# Residue replacements in a minibinder against FtcR

The target was the response regulatory domain of the flagellar transcriptional regulator FtcR from *Brucella abortus*: MIVVVDDRDMVTEGYSSWFGREGITTTGFTPTDFDEWVESVPEQDIMAIEAFLIGECADQHRLPARIRERCKAPVIAVNDRPSLEHTLELFQSGVDDVVRKPVHVREILARINAIR

The starting design was a 70-residue minibinder: RFERFLRENLRELRRLYDEYRRAYRRGPRAGEAEYRRIEREYGRDHADVVDFAYQIDAFGDYLDELLRQQ

The two are predicted to dock like this:
Amino acid sequence: MIVVVDDRDMVTEGYSSWFGREGITTTGFTPTDFDEWVESVPEQDIMAIEAFLIGECADQHRLPARIRERCKAPVIAVNDRPSLEHTLELFQSGVDDVVRKPVHVREILARINAIR
Amino acid sequence: RFERFLRENLRELRRLYDEYRRAYRRGPRAGEAEYRRIEREYGRDHADVVDFAYQIDAFGDYLDELLRQQ
């Protein structure tokens, strides 16, 4: 299962639809709901997560530390045309990779596998 | 909700998708202006779906397939 975090529900649901075509289940959160969920989710459930995709949202750079407190799954930022400055900020925050908003979900899956 | 929204607005989204792509071919500023125009004229959901669609390879073919099913 892949967790997707983005302020825009049409985006998280779009990922769910598109990953579903590859046979992969996703769960989407807004950043606010994600903060609450990640602190409360049982350990056995979070250890089953294959990766976290964090989209463009308020305080995107703070989410990697939240995730790292609970598990070691890959954390990938998915951004639409990030500046160099923003990209460096994301890597400094602890993401494993920064992907320009995806060309294909199979590319995202390949990057997840390369990190694991 | 995404799938239902897409099917309910399919002709409109297909046209907006083409317009959005044409704007981005002119440059990122034109693309950003087109996002704002769609958001203003149709709403945030339309703009967000079209922006998501623009970033997905082969999404145009998917829209065309859905149109054939209607």
């Amino acid at each position: 299962m892949i967790v997707v975090v983005d302020d825009r529900d049409m985006v998280t649901e779009g990922y769910s639809s598109w990953f579903g075509r590859e046979g992969i289940t996703t769960t989407g959160f807004t950043p606010t709901d994600f903060d609450e969920w990640v602190e409360s989710v049982p350990e056995q459930d979070i250890m089953a997560i294959e990766a976290f995709l964090i989209g463009e949202c308020a305080d995107q750079h703070r989410l990697p530390a939240r995730i790292r407190e609970r598990c070691k799954a890959p954390v990938i930022a998915v951004n639409d045309r990030p500046s160099l400055e923003h990209t460096l900020e994301l890597f400094q925050s602890g993401v494993d990779d920064v992907v320009r908003k995806p060309v294909h979900v199979r590319e995202i899956l390949a990057r997840i596998n390369a990190i694991r | 909700r995404f799938e239902r929204f897409l099917r309910e607005n399919l002709r409109e989204l297909r046209r907006l998708y083409d317009e959005y792509r044409r704007a981005y071919r002119r440059g990122p500023r034109a693309g950003e202006a087109e996002y704002r125009r769609i958001e203003r004229e149709y709403g945030r959901d339309h703009a967000d779906v079209v922006d998501f669609a623009y970033q997905i390879d082969a999404f145009g073919d998917y829209l065309d397939e859905l149109l054939r099913q209607q």

All structures and changes in binding described here were computed, not measured.

The site combined a largely nonpolar helical surface with loops bearing charged residues. On the helical surface, binder Phe2 lay against target Glu13, Gly14 and Ser17, and binder Phe52 covered target Val11, Gly14 and Tyr15. Binder Ile56, Phe59 and Tyr62 gathered around target Trp18. Among the loops, binder Asp51 formed salt bridges with target Arg8 and Lys101, and binder Asp57 made a backbone-to-backbone hydrogen bond with target Val103.

Each trial modified the running best, initially the starting design, and was compared with it.

## Trial 1: Y24T/D48E/F52D/F59L

Grafting Y24T/D48E/F52D/F59L onto the running best loosened its predicted grip, and the set was dropped. Binder Tyr24 had hydrogen-bonded to target Arg81, while binder Asp48 and Phe59 had touched target Arg8 and Trp18, respectively. The variant could not be placed reliably, so its contacts were unknown. Putting a charge where Phe52 had covered nonpolar surface was plausibly costly, but no replacement was isolated.

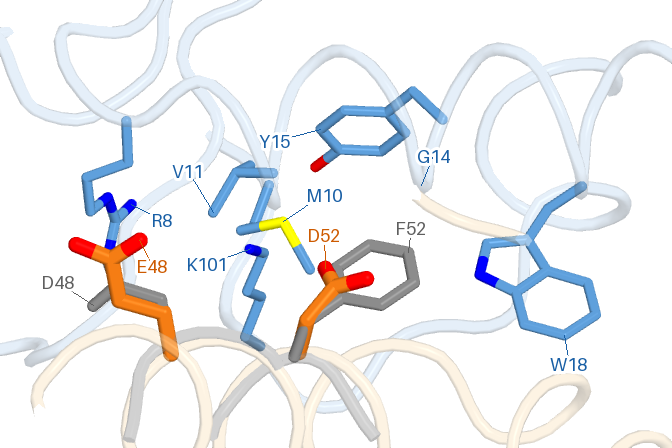
F52D and D48E are shown with target Arg8, Val11, Gly14 and Tyr15, with old side chains gray, new ones orange and target residues blue. Each close-up shows one of several predicted models, with close polar atoms joined by dashes; a bond that most other predictions lack is treated as absent in the text.

## Trial 2: F2N

The sequence containing F2N was predicted to bind more loosely and was set aside. In the binder's first helix, Phe2 had rested along target Glu13, Gly14 and Ser17. No dependable pose emerged with asparagine. Glycine leaves room on a helix surface for a flat ring, and a small polar amide probably filled that space poorly.

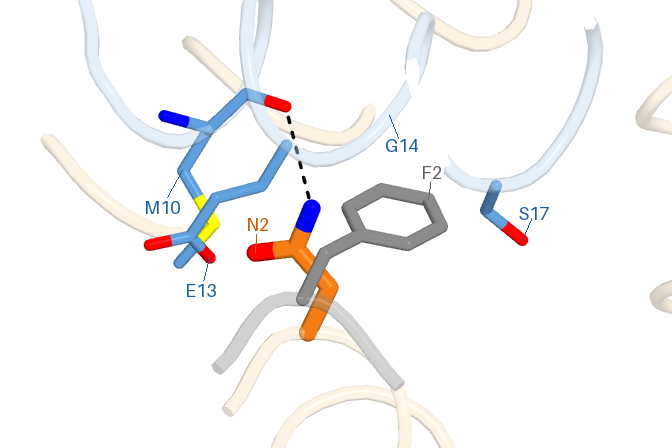
F2N is shown with target Met10, Glu13, Gly14 and Ser17.

## Trial 3: I56F

The I56F variant gained a great deal of predicted affinity and became the running best. From the loop between the binder's third and fourth helices, isoleucine had reached only target Trp18. Phenylalanine extended to target Pro102 and His104 as well, and binder Phe52 and Ala58 also came against Trp18. The larger ring apparently spanned the space between the target's helix and its neighboring loop.

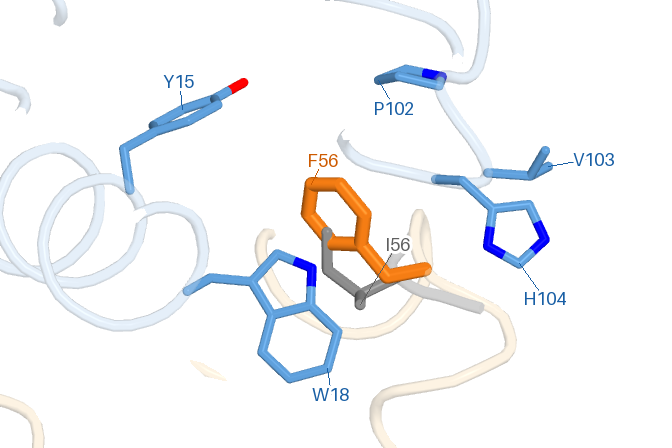
I56F is shown with target Tyr15, Trp18, Pro102, Val103 and His104.

## Trial 4: A58G

According to the prediction, A58G made the binder better at holding the target, so it was carried forward. Alanine in this binder loop had leaned on target Trp18, whereas glycine only grazed it. That reduced contact did not explain the gain. Glycine allows backbone angles that other residues disfavor, which may have let the loop settle more comfortably.

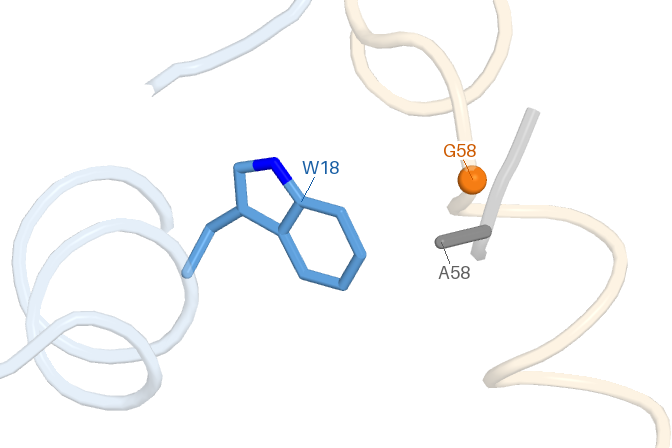
A58G is shown beside target Trp18.

## Trial 5: D48A

The computed effect of D48A was neutral, and it was not adopted. Both side chains touched target Arg8 from the binder's third helix. Binder Tyr35 gained a hydrogen bond to that arginine while binder Gln55 lost one, changes that may have offset each other.

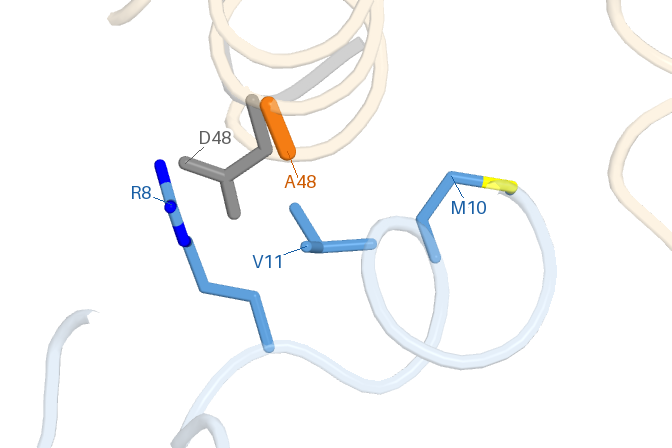
D48A is shown with target Arg8, Met10 and Val11.

## Trial 6: D51A

For D51A, the prediction was worse binding, so Asp51 stayed. This third-helix aspartate had formed salt bridges with target Arg8 and Lys101, while alanine merely brushed target Asp80. Binder Asp48 picked up a bridge to Arg8, apparently without making up the loss. The charge pairing at position 51 seemed to outweigh any repulsion from nearby target Glu56.

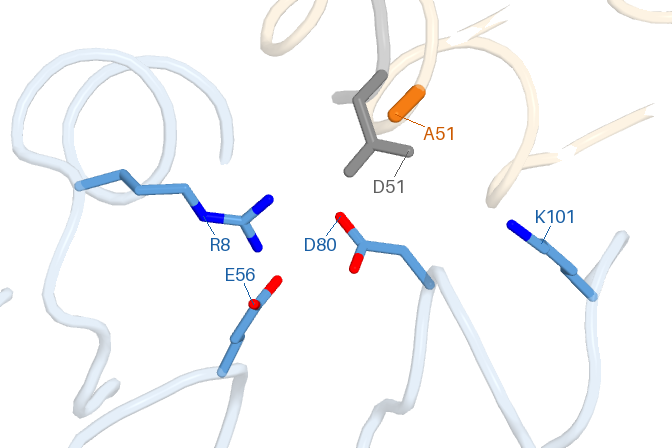
D51A is shown with target Arg8, Glu56, Asp80 and Lys101.

## Trial 7: E65W

Adding E65W left the modelled grip about the same, and the running best stood. Glu65, in the binder's fourth helix, had paired with target Arg21, whereas tryptophan found no lasting partner. This salt bridge therefore looked dispensable, a reminder that charge pairs can differ widely in value.

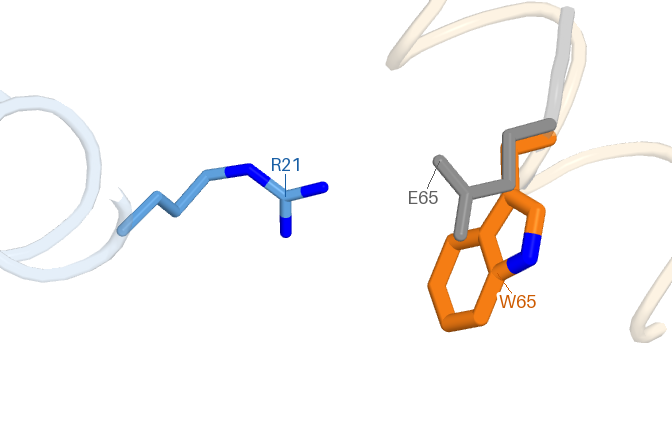
E65W is shown with target Arg21.

## Trial 8: R1S/F5L/Y42F/E65R

The sequence containing R1S/F5L/Y42F/E65R was predicted to bind far more loosely and was discarded. Binder Ser1 lacked the backbone hydrogen bond that Arg1 had made to target Glu13, and binder Leu5 lost phenylalanine's contact with target Met10. Binder Arg65 faced target Arg21, turning attraction into likely repulsion. Position 42 had no stable contact before or after. The losses could have added up, but their shares were unknown.

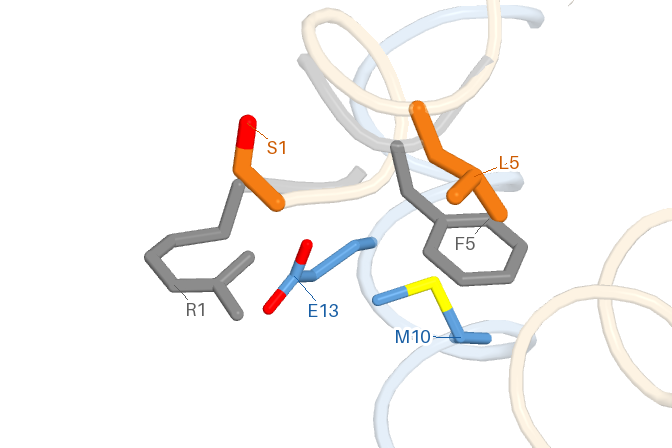
R1S and F5L are shown with target Met10 and Glu13.

## Trial 9: F59I

The F59I variant lost much predicted affinity, so Phe59 was retained. Both residues met target Trp18 from the binder's fourth helix, and contacts alone did not explain the drop. A flat aromatic ring may have fitted the indole better than a branched chain did, and isoleucine's branching near the backbone may also have strained the helix.

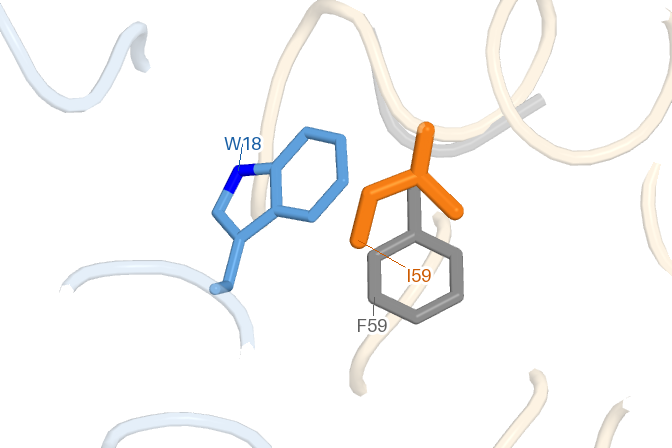
F59I is shown beside target Trp18.

## Trial 10: E3N/F5G/F52P/Y54R

In the prediction, E3N/F5G/F52P/Y54R made the binder far worse at holding the target, and none was kept. Binder Glu3, Phe5 and Tyr54 had contacted target Ser17, Met10 and Pro102, respectively, and binder Phe52 had covered the patch around target Tyr15. The variant had no trustworthy pose. Glycine and proline both tend to destabilize helices, so damage to the fold may have compounded the loss of aromatic surface.

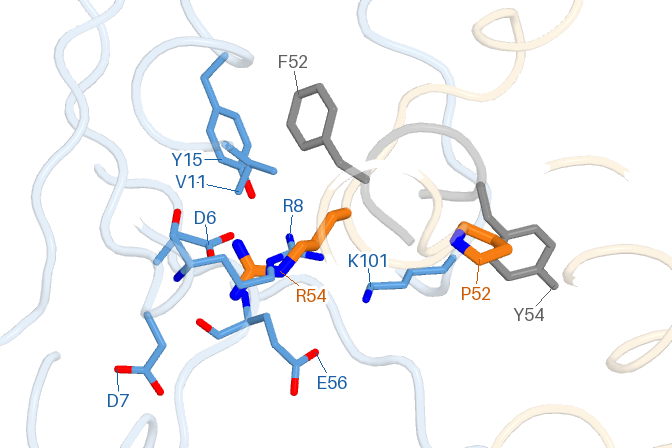
F52P and Y54R are laid onto the earlier design's pose, with target Arg8, Val11, Tyr15 and Lys101.

## Trial 11: H46F/D48N/F56I/G58A

The computed effect of H46F/D48N/F56I/G58A was strongly unfavorable, and the set was dropped. In the running best, binder Phe56 had reached target Tyr15, Trp18, Phe19 and Val103, but isoleucine kept only Trp18. Contacts at the other replaced positions changed little. Undoing the gains of trials 3 and 4 was the likeliest cause, although H46F and D48N could have contributed.

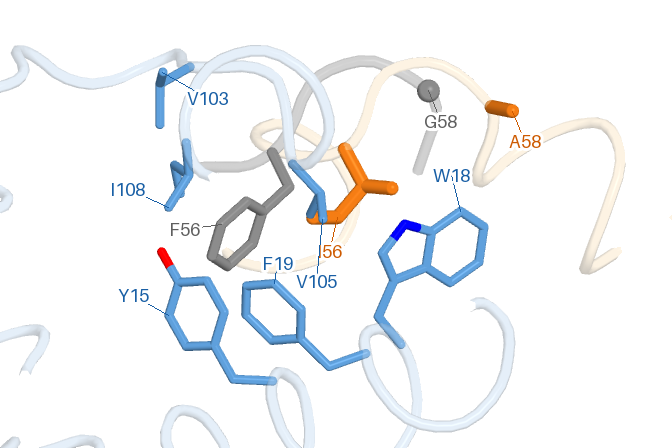
F56I and G58A are shown with target Tyr15, Trp18, Phe19 and Val103.

## Trial 12: E8R/Y24K/Q55S/D57Y

For E8R/Y24K/Q55S/D57Y, better binding was expected, and all four entered the running best. In the binder's first helix, Lys24 formed a salt bridge with target Asp80, which tyrosine had only skimmed, while binder position 8 remained without a stable contact. Binder Ser55 hydrogen-bonded to target Lys101, replacing glutamine's bonds to target Arg8 and Tyr15. Binder Tyr57 kept aspartate's contacts. The new polar pairings could have helped, but this trial did not separate them.

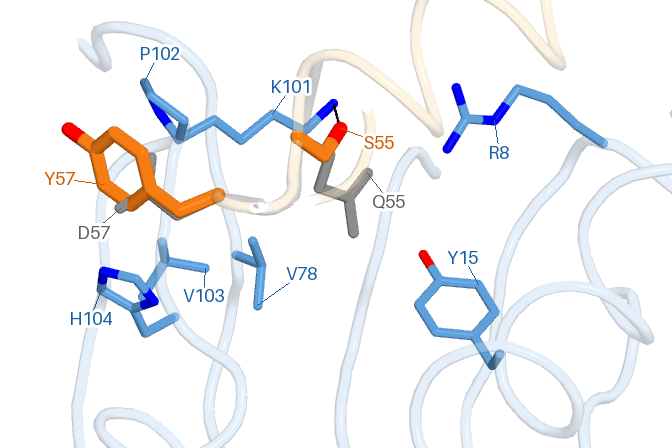
Q55S and D57Y are shown with target Arg8, Tyr15, Lys101, Pro102, Val103 and His104.

## Trial 13: F52E

Grafting F52E onto the running best greatly loosened its predicted grip, so Phe52 stayed. From the binder's third helix, the ring had covered target Val11, Gly14, Tyr15 and Trp18. Glutamate gained a salt bridge to target Arg8 and a hydrogen bond to Tyr15, but lost Gly14 and Trp18 and approached the negative target Asp6. The new bonds probably could not repay the lost packing and the cost of partly burying a charge.

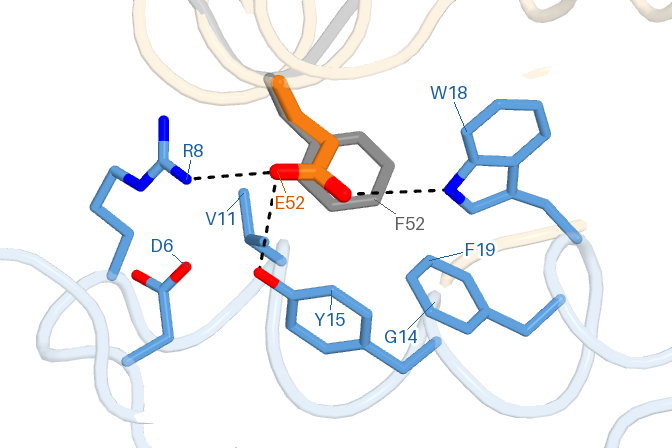
F52E is shown with target Asp6, Arg8, Val11, Gly14, Tyr15 and Trp18.

## Trial 14: Y57D

The sequence containing Y57D was modelled as binding about as tightly, and Tyr57 remained. Either residue in this binder loop lay along target Pro102, Val103 and His104 and kept the backbone bond to Val103. Aspartate added a hydrogen bond to the His104 backbone. This reversal suggested that the gain in trial 12 had not required tyrosine.

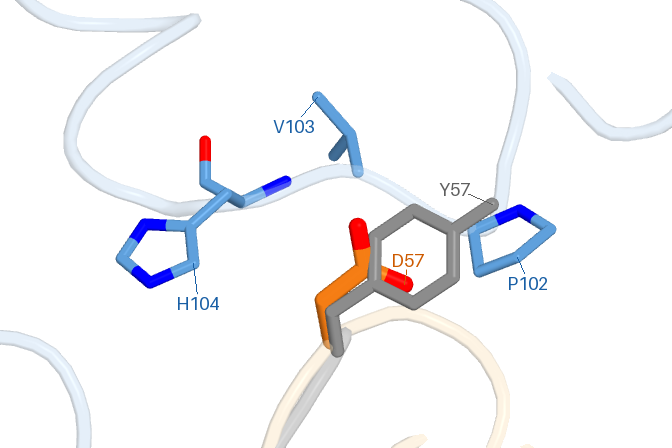
Y57D is shown with target Pro102, Val103 and His104.

## Trial 15: D48A

The D48A variant gained predicted affinity this time and became the running best. Alanine again preserved the contact with target Arg8. Farther away, binder Arg1 switched its salt bridge from target Asp9 to Glu13, binder Phe2 met target Met10, and both lost backbone hydrogen bonds to Glu13. These shifts did not clearly explain the gain. Because D48A had been neutral in trial 5, its value may have depended on the replacements from trial 12.

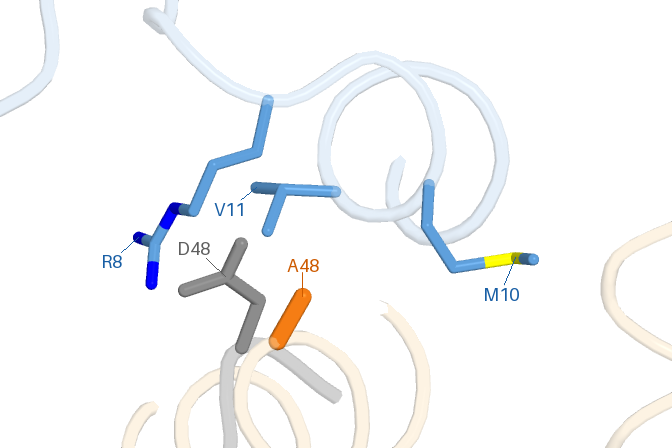
D48A is shown alongside target Arg8, Met10 and Val11.

## Trial 16: Y57F

According to the prediction, Y57F made the binder no better or worse at holding the target, and it was not adopted. Removing the hydroxyl preserved contacts with target Pro102, Val103 and His104. Aspartate had served equally well, suggesting that the backbone bond to Val103 mattered more here than the side chain.

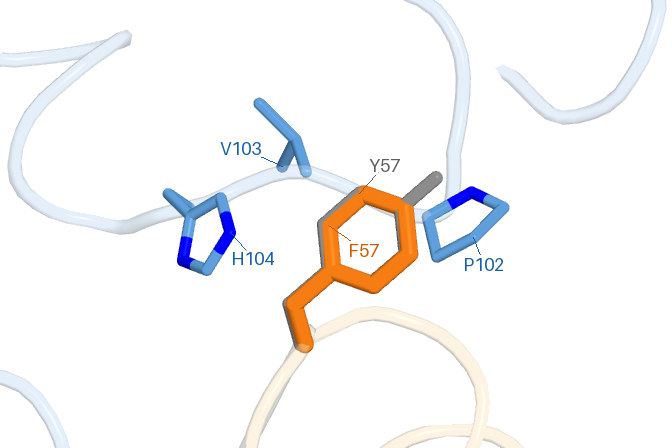
Y57F is shown with target Pro102, Val103 and His104.

## Trial 17: Y54H

The computed effect of Y54H was neutral, so Tyr54 stayed. From the binder's third helix, tyrosine had made only glancing contact with target Asp80, Lys101 and Pro102. Histidine still grazed Asp80 and Pro102, consistent with a peripheral position that had little to lose.

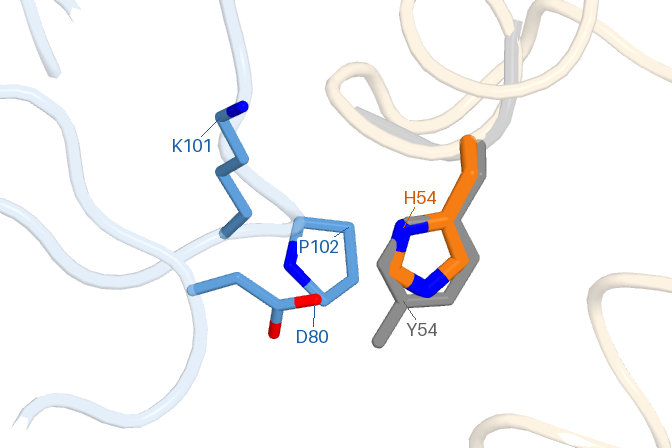
Y54H is shown with target Asp80, Lys101 and Pro102.

## Trial 18: R25S

For R25S, the prediction was essentially no change, and Arg25 was retained. Neither residue made a persistent target contact from the binder's first helix, which probably explained the indifference. Binder Tyr54 settled against target Pro102 without evident benefit.

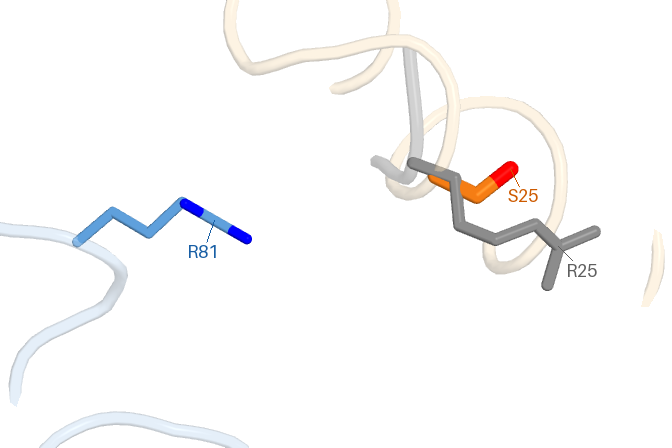
R25S is shown with target Arg81.

## The resulting design

The overall best came from trial 15. It carried E8R/Y24K/D48A/Q55S/I56F/D57Y/A58G and was predicted to bind far better than the start, with a confidently modelled interface.

Its sequence was: RFERFLRRNLRELRRLYDEYRRAKRRGPRAGEAEYRRIEREYGRDHAAVVDFAYSFYGFGDYLDELLRQQ

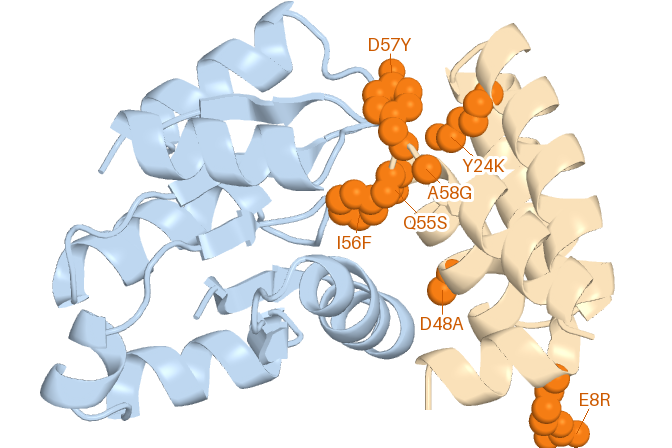
The whole final complex is shown with the target pale blue, the binder pale orange and side chains that differ from the start as orange spheres.

## What this target wants from a binder

The predictions favored an aromatic core around target Trp18, built from binder Phe52, Phe56 and Phe59. In the final model, Phe56 also reached target Tyr15, Phe19, Val103, Val105 and Ile108. Binder Phe2 extended the coverage over target Met10 and Gly14.

Around that core, they favored aspartate at binder position 51, facing target Arg8, glycine at 58 and, in the later background, alanine at 48. Binder Lys24 and Ser55 suited target Asp80 and Lys101, though their benefit was seen only within a group. The backbones at binder positions 55 and 57 hydrogen-bonded to target Val103, and position 57 accepted aspartate, tyrosine or phenylalanine. Binder positions 25, 54 and 65 tolerated the single replacements tried.

The predictions argued against removing the charge at binder position 51 or placing a small polar residue at position 2, and more strongly against isoleucine at 56 or 59 or an acid at 52, even one that made new polar bonds.